Nanobody mutations against a Tropheryma whipplei protein

The target was the Fe-S metabolism associated domain-containing protein from Tropheryma whipplei.

Target sequence: MTSALEKIRDDFIAIPEGERLNLLLYFSDSLPPLPDHASSLVNREVPECQSPLSFLLEVKENRVYIWAYAPKEAPTTRGFASIVVQGIYGETVENALGVPSDFPLTLGLTRLVSPLRLRGMSAFIARVKAML

Starting nanobody, numbered sequentially along the chain: QVQLVESGGGLVQPRGSLRLSCAASGFKFIIISMSWYRQAPGKEREMVSTIRYIGGTTNYSDSVKGRFTISRDNAKNTVYLHMNSLKPEDTAVYYCNAETYGESPWGQGTQVTVSS

Predicted structure:
């Protein structure tokens, strides 16, 4: 588990359930841009997601660097992508491998987001870990 | 590069008012909260006020409660400190600090001087 993802989870749980979609949308609006060297990285798709999602990943000095793209028209997918990116970026390979693939279920969103979307995000995390 | 730029400091008479601004730019990561700190000569840096972007909660040190107000403009990525009823003991360099899920940078500071 990464310290950043623990902090993100704790922030979701600390606010009322009715505000959690707003926090997810804040993450959606704040998806970090692709890097300047994106063309030198292998683009990988996450077909388990109902909306388009792709990512770039590199490991340098035992640390994971990750970027994602999701269209603005898919704010839930984009929000989850932003959570994974911001939660793993710069973390050690060991800590990133320690992230449970069912991490999205811990955000208190099960009443607000469909099971299919949550499973798609779990698949994204699993694919990230498979590259480590 | 991430950057925080404070402005609005200056020389003011007691019981006067100032508005400080902190403009954030270049952040890759979501900003969780923004804080104002101050440091007078020969003293430790102390918290003045914090605003959480998540949940919208504001906090103030006891020394400024009722006189200072923190606010934000999300469209401009800017946080303000509205300082009223200023006292000589408010004289300090005021710094803003951003908390993110990664970096927690500081601004360069802006001087506030309240003449005695």
């Amino acid at each position: 588990m990464t310290s950043a993802l623990e902090k993100i989870r704790d922030d979701f749980i600390a606010i009322p359930e009715g505000e959690r979609l707003n926090l997810l949308l804040y993450f959606s609006d704040s998806l970090p841009p692709l890097p300047d060297h994106a063309s030198s990285l292998v683009n990988r798709e996450v077909p388990e997601c109902q909306s388009p999602l792709s990512f770039l990943l590199e490991v340098k000095e035992n640390r994971v660097y990750i970027w994602a793209y999701a269209p603005k028209e898919a704010p839930t997918t984009r929000g989850f992508a932003s959570i994974v990116v911001q939660g793993i970026y710069g973390e050690t390979v060991e800590n990133a491998l320690g992230v449970p693939s069912d991490f999205p279920l811990t955000l208190g969103l099960t009443r607000l987001v469909s099971p299919l979307r949550l499973r798609g995000m779990s698949a994204f995390i699993a694919r990230v870990k498979a590259m480590l | 590069q991430v950057q925080l730029v404070e402005s609005g400091g200056g020389l003011v008479q007691p019981r006067g008012s100032l508005r400080l601004s902190c403009a954030a730019s270049g952040f890759k990561f979501i900003i969780i909260s923004m804080s104002w700190y101050r440091q007078a000569p020969g003293k430790e840096r102390e918290m003045v006020s914090t605003i959480r972007y998540i949940g919208g909660t504001t906090n103030y040190s006891d020394s400024v409660k009722g006189r200072f107000t923190i606010s934000r403009d999300n469209a401009k990525n800017t946080v303000y400190l509205h300082m009223n009823s200023l006292k000589p003991e408010d004289t300090a360099v005021y710094y803003c600090n951003a908390e993110t899920y990664g970096e927690s940078p500081w601004g360069q500071g802006t001087q506030v001087t309240v003449s005695s």

All structures and outcomes described here were computed rather than measured, and real binding may differ.

Relative to the starting design, Y101E was predicted to strongly disfavor complex formation. In CDR3, Y101 had rested against target K7, I8 and F27 and hydrogen-bonded to target D11, whereas the mutant could not be placed reliably. Glutamate probably sacrificed the ring's packing while bringing a negative charge near D11. The starting design remained the parent.

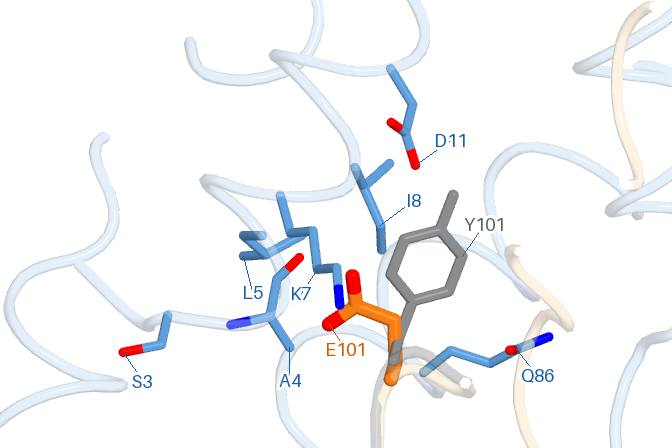
Y101E overlaid on the parent's pose near target K7, I8 and D11, with the old side chain gray, the new one orange and target residues blue. These views use one predicted model apiece and draw its polar contacts as dashes; a bond that most other predictions lack is treated as absent in the text.

With I30F, the modelled complex seemed more loosely bound. This CDR1 isoleucine had contacted target Y26, F27, S30 and Q86. Phenylalanine kept the backbone hydrogen bond to Q86 but traded packing against that residue for L23, suggesting that the larger ring fitted this pose less well. It was not retained.

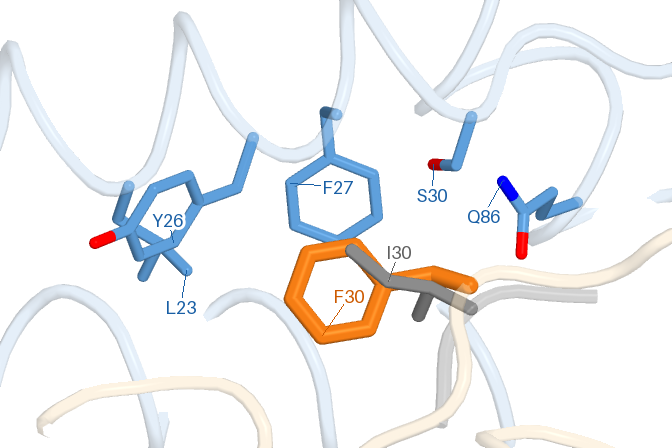
I30F with target L23, Y26, F27, S30 and Q86.

If tested, the candidate combining K28T and G102I was expected to come out ahead of the parent. In CDR1, K28 had only grazed target S30, P32 and Y89, while T28 lay against P33, and binder F29 gained contact with P32. In CDR3, I102 reached target Q86 and Y89, where glycine had made no stable contact. The added nonpolar packing plausibly helped, although neither mutation was isolated. Both were carried forward.

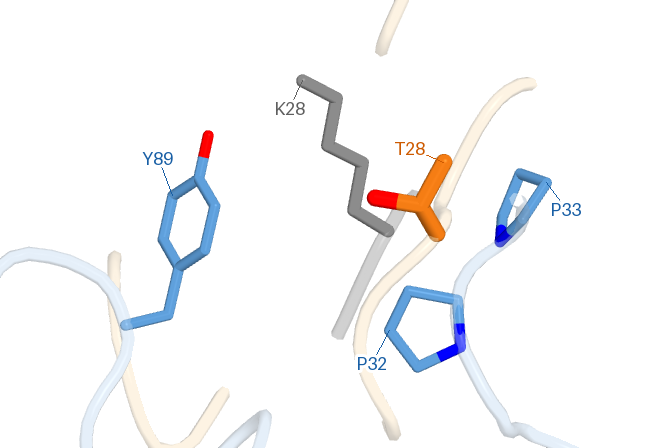
K28T with target P32, P33 and Y89.

After I54F, E99D and Y101V, predicted binding moved sharply downward. In the parent, CDR2 residue I54 met target D11, L23 and Y26, E99 lightly touched K7, and Y101 engaged K7, I8, D11 and F27. No dependable arrangement emerged for the candidate, which was dropped. Valine lacks tyrosine's reach and hydroxyl, but the other mutations may also have contributed.

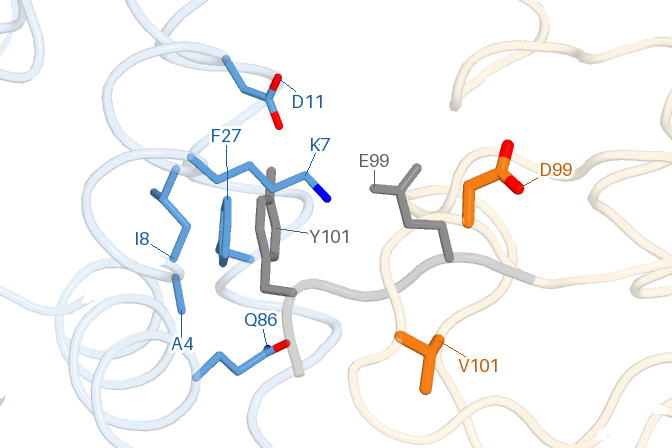
Y101V and E99D overlaid on the parent's pose near target K7, I8, D11 and F27.

The predicted grip of the I30L candidate on the target tightened. Leucine preserved the contacts with target Y26, F27 and S30 and the backbone hydrogen bond to Q86, though it no longer lay against Q86. With no new contact to explain the gain, one possibility was that its different branching fitted more comfortably. This candidate became the parent.

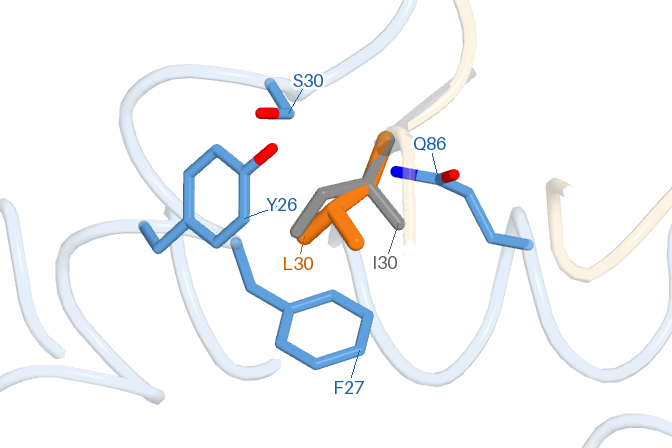
I30L with target Y26, F27, S30 and Q86.

Per the model, Y53R probably impaired recognition of the target. Both side chains at this CDR2 position only brushed target Y26, but binder I31 lost its backbone hydrogen bond to Y26 and I102 lost contact with target Y89. Arginine found no acidic partner in this pose and apparently unsettled other loops. The parent was kept.

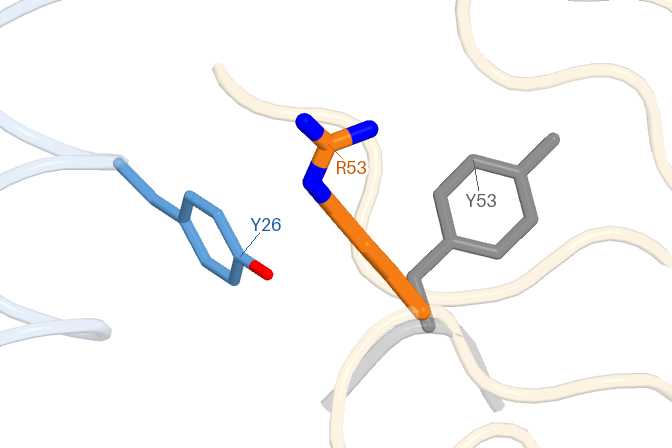
Y53R with target Y26.

Relative to the parent, I31W was predicted to greatly disfavor complex formation. This CDR1 residue had hydrogen-bonded to target Y26 through its backbone, and with tryptophan the model settled on no reliable placement. The indole may have been too bulky so close to the target helix. The mutation was discarded.

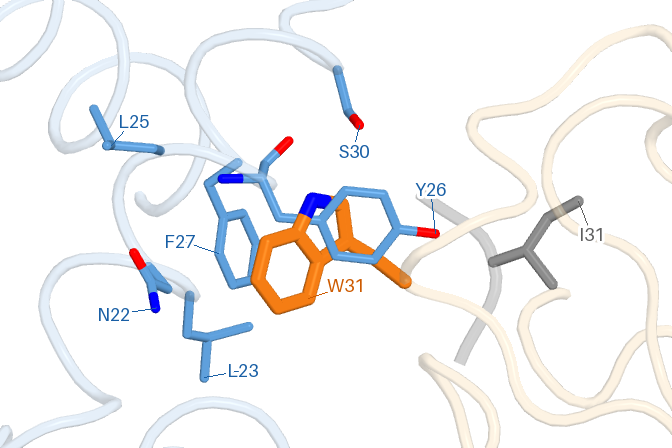
I31W overlaid on the parent's pose near target L23, Y26 and F27.

With I31L, the modelled complex seemed more tightly bound. The backbone hydrogen bond to target Y26 was unchanged, so the contacts did not explain the improvement. Leucine, equal in size to isoleucine but branched farther from the backbone, may have suited the loop better. L31 was carried forward.

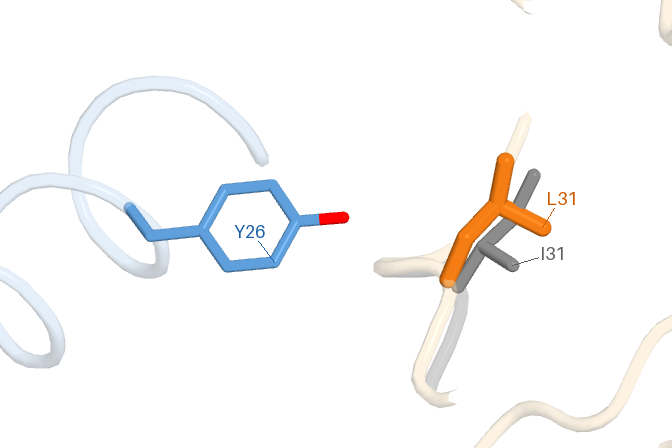
I31L with target Y26.

Y53R, introduced into this new parent, was expected to come out far behind it if tested. Y53 now sat against target Y26, which arginine scarcely reached. Binder L31 also lost its backbone hydrogen bond to Y26, although F29 gained contact with target Q86. The weakened hold around Y26 was the likely cost, and the candidate was set aside.

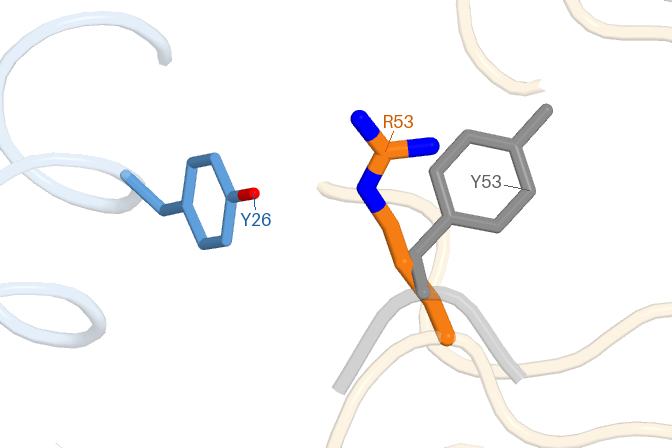
Y53R in the L31 background, with target Y26.

After L30F, R52T and Y53R, computed binding fell steeply. The mutations replaced the leucine beside target Y26, F27 and S30, the arginine that formed a salt bridge with D11, and the tyrosine against Y26. The candidate had no trustworthy docking position, and the loss could not be assigned to any one change. The parent stood.

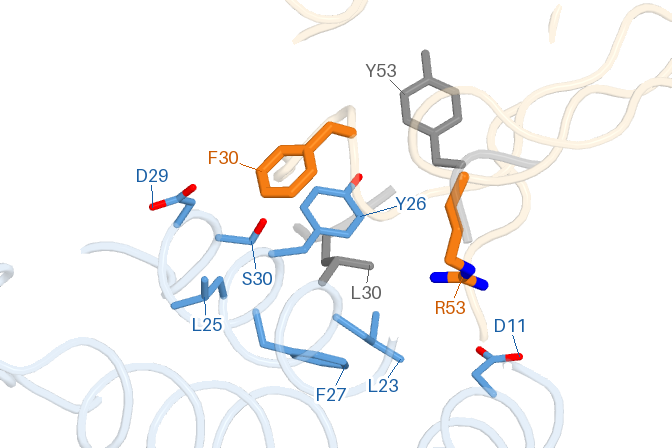
L30F and Y53R overlaid on the parent's pose near target D11, Y26, F27 and S30.

For the candidate carrying I54S and I102V, the predicted grip loosened greatly. I54 had covered target D11, L23 and Y26, and I102 had covered Q86 and Y89, but the candidate's placement was uncertain. Shrinking both side chains presumably removed too much nonpolar surface, though their separate effects were unresolved. Neither was kept.

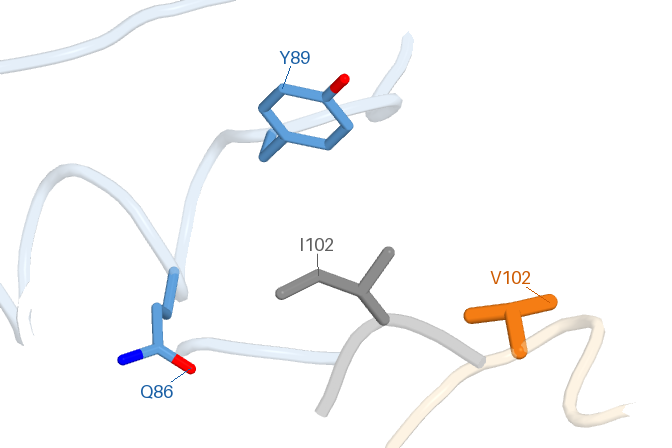
I102V overlaid on the parent's pose near target Q86 and Y89.

Per the model, F29E with L30V probably left recognition about intact. F29 had leaned on target P32 and Y89, whereas glutamate only skimmed S30, P32 and Q86. V30 kept target Y26, F27 and the backbone hydrogen bond, exchanging packing against S30 for Q86. Binder Y53 and I54 both lost contact with Y26. The contacts did not show why these losses were tolerated, and the parent was unchanged.

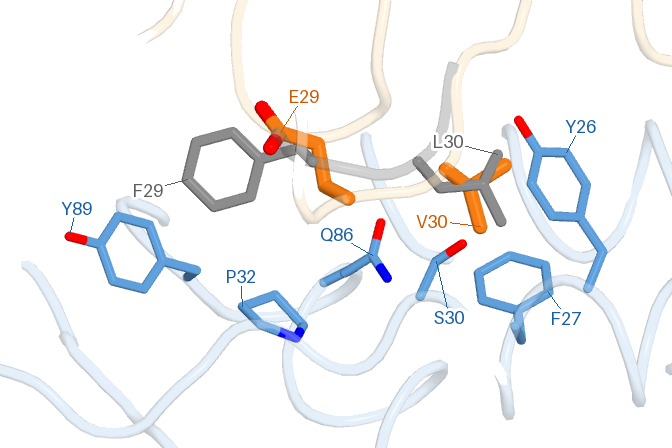
L30V and F29E with target Y26, F27, S30, P32, Q86 and Y89.

Together, binder mutations F27I, I54V and Y101I were predicted to strongly disfavor complex formation. Binder F27, in CDR1, had made no lasting contact, but I54 and Y101 both adjoined target D11 and nearby hydrophobic residues. The model could not position this candidate with confidence, and it was dropped. Losing the tyrosine's ring and hydrogen bond was a plausible cause, though not separable from the other changes.

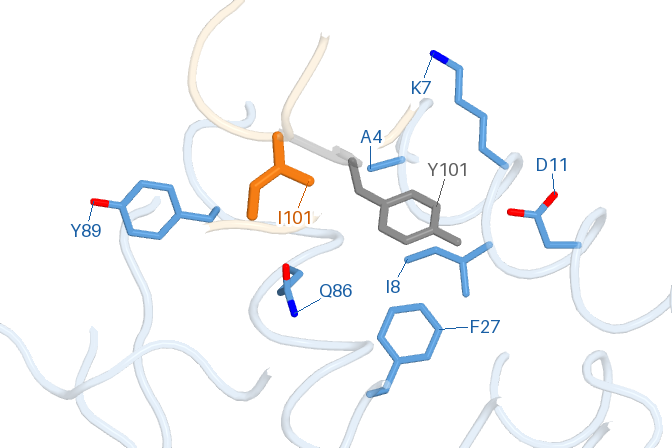
Y101I with target K7, I8, D11 and F27.

With L30F, Y53R and G55L, the modelled complex seemed more tightly bound. The pose shifted: R53 left target Y26 to form a salt bridge with D11, L55 in CDR2 reached target I15 where glycine had had no stable partner, and F30 retained only Y26. Binder F27 gained target S30 and Q86, and T28 hydrogen-bonded to target D29. Meanwhile, binder F29 lost Y89, I54 lost Y26, and L31 lost its backbone hydrogen bond to Y26. The shift may have accommodated F30 and R53, which had fared poorly before, but no mutation could be credited alone. All three were carried forward.

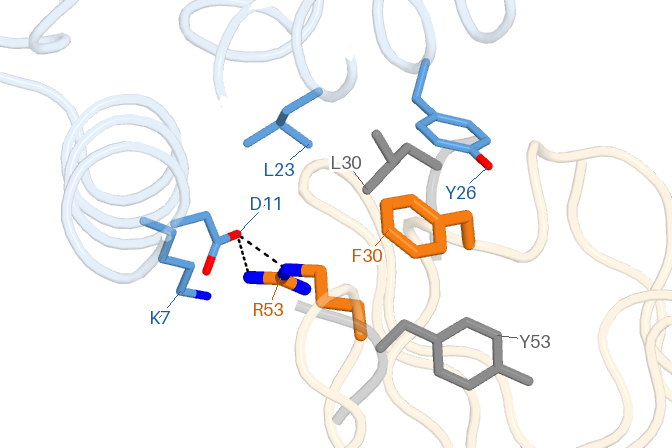
L30F and Y53R near target D11, L23 and Y26, with the previous binder overlaid on the new pose.

If tested, R52S was expected to come out about level with the parent. Serine gave up the CDR2 arginine's salt bridge with target D11 and made no persistent contact of its own. Binder R53 may have been enough to pair with that charge. R52 was retained.

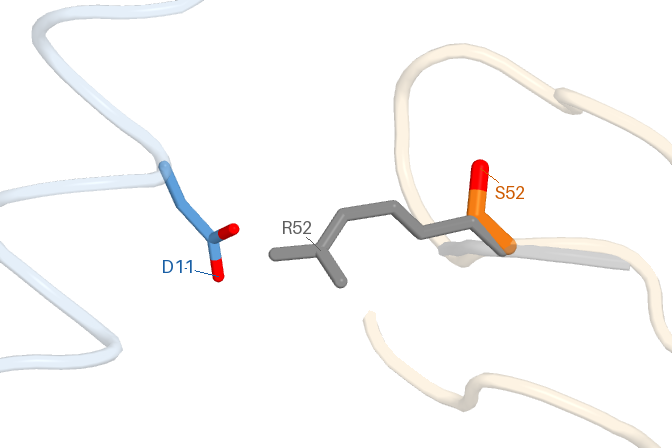
R52S with target D11.

The best design carried K28T, I30F, I31L, Y53R, G55L and G102I. It was predicted to bind far better than the starting nanobody, with a confidently modelled interface.

Final sequence: QVQLVESGGGLVQPRGSLRLSCAASGFTFFLISMSWYRQAPGKEREMVSTIRRILGTTNYSDSVKGRFTISRDNAKNTVYLHMNSLKPEDTAVYYCNAETYIESPWGQGTQVTVSS

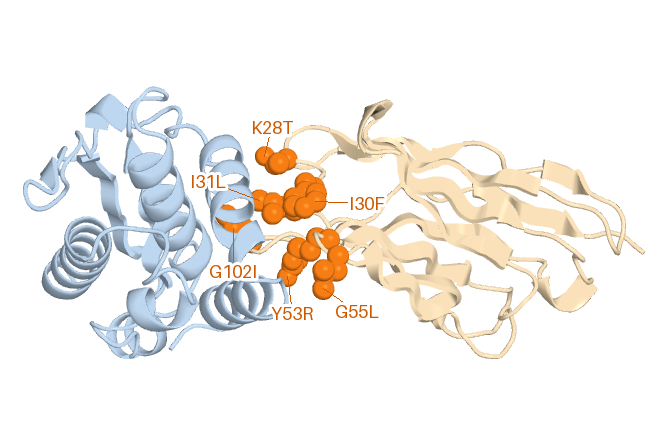
The final complex, with the target pale blue, the binder pale orange and side chains that differ from the start as orange spheres.

Overall, the predictions favored tyrosine at binder position 101, spanning target K7, I8, F27 and Q86 and hydrogen-bonding to D11. Every candidate that replaced it fared much worse, although only glutamate was tried alone. Around it, the best model paired binder E99 with target K7 and R52 and R53 with D11, with R52 appearing dispensable in that pose. Hydrophobic side chains carried much of the rest: binder I54 on target L23 and D11, L55 on I15, I102 on Q86 and Y89, and L31 on Y26 and F27. Binder F27 and T28 added contacts around target D29, S30 and Q86.

The predictions favored leucine at position 30 in the earlier pose. F30 and R53 were favorable only together with L55 in the shifted pose, and each was disfavored as a single mutation. The predictions also argued against tryptophan at 31, negative charge at 101, and combinations that replaced I54 while shortening the side chain at 101 or 102.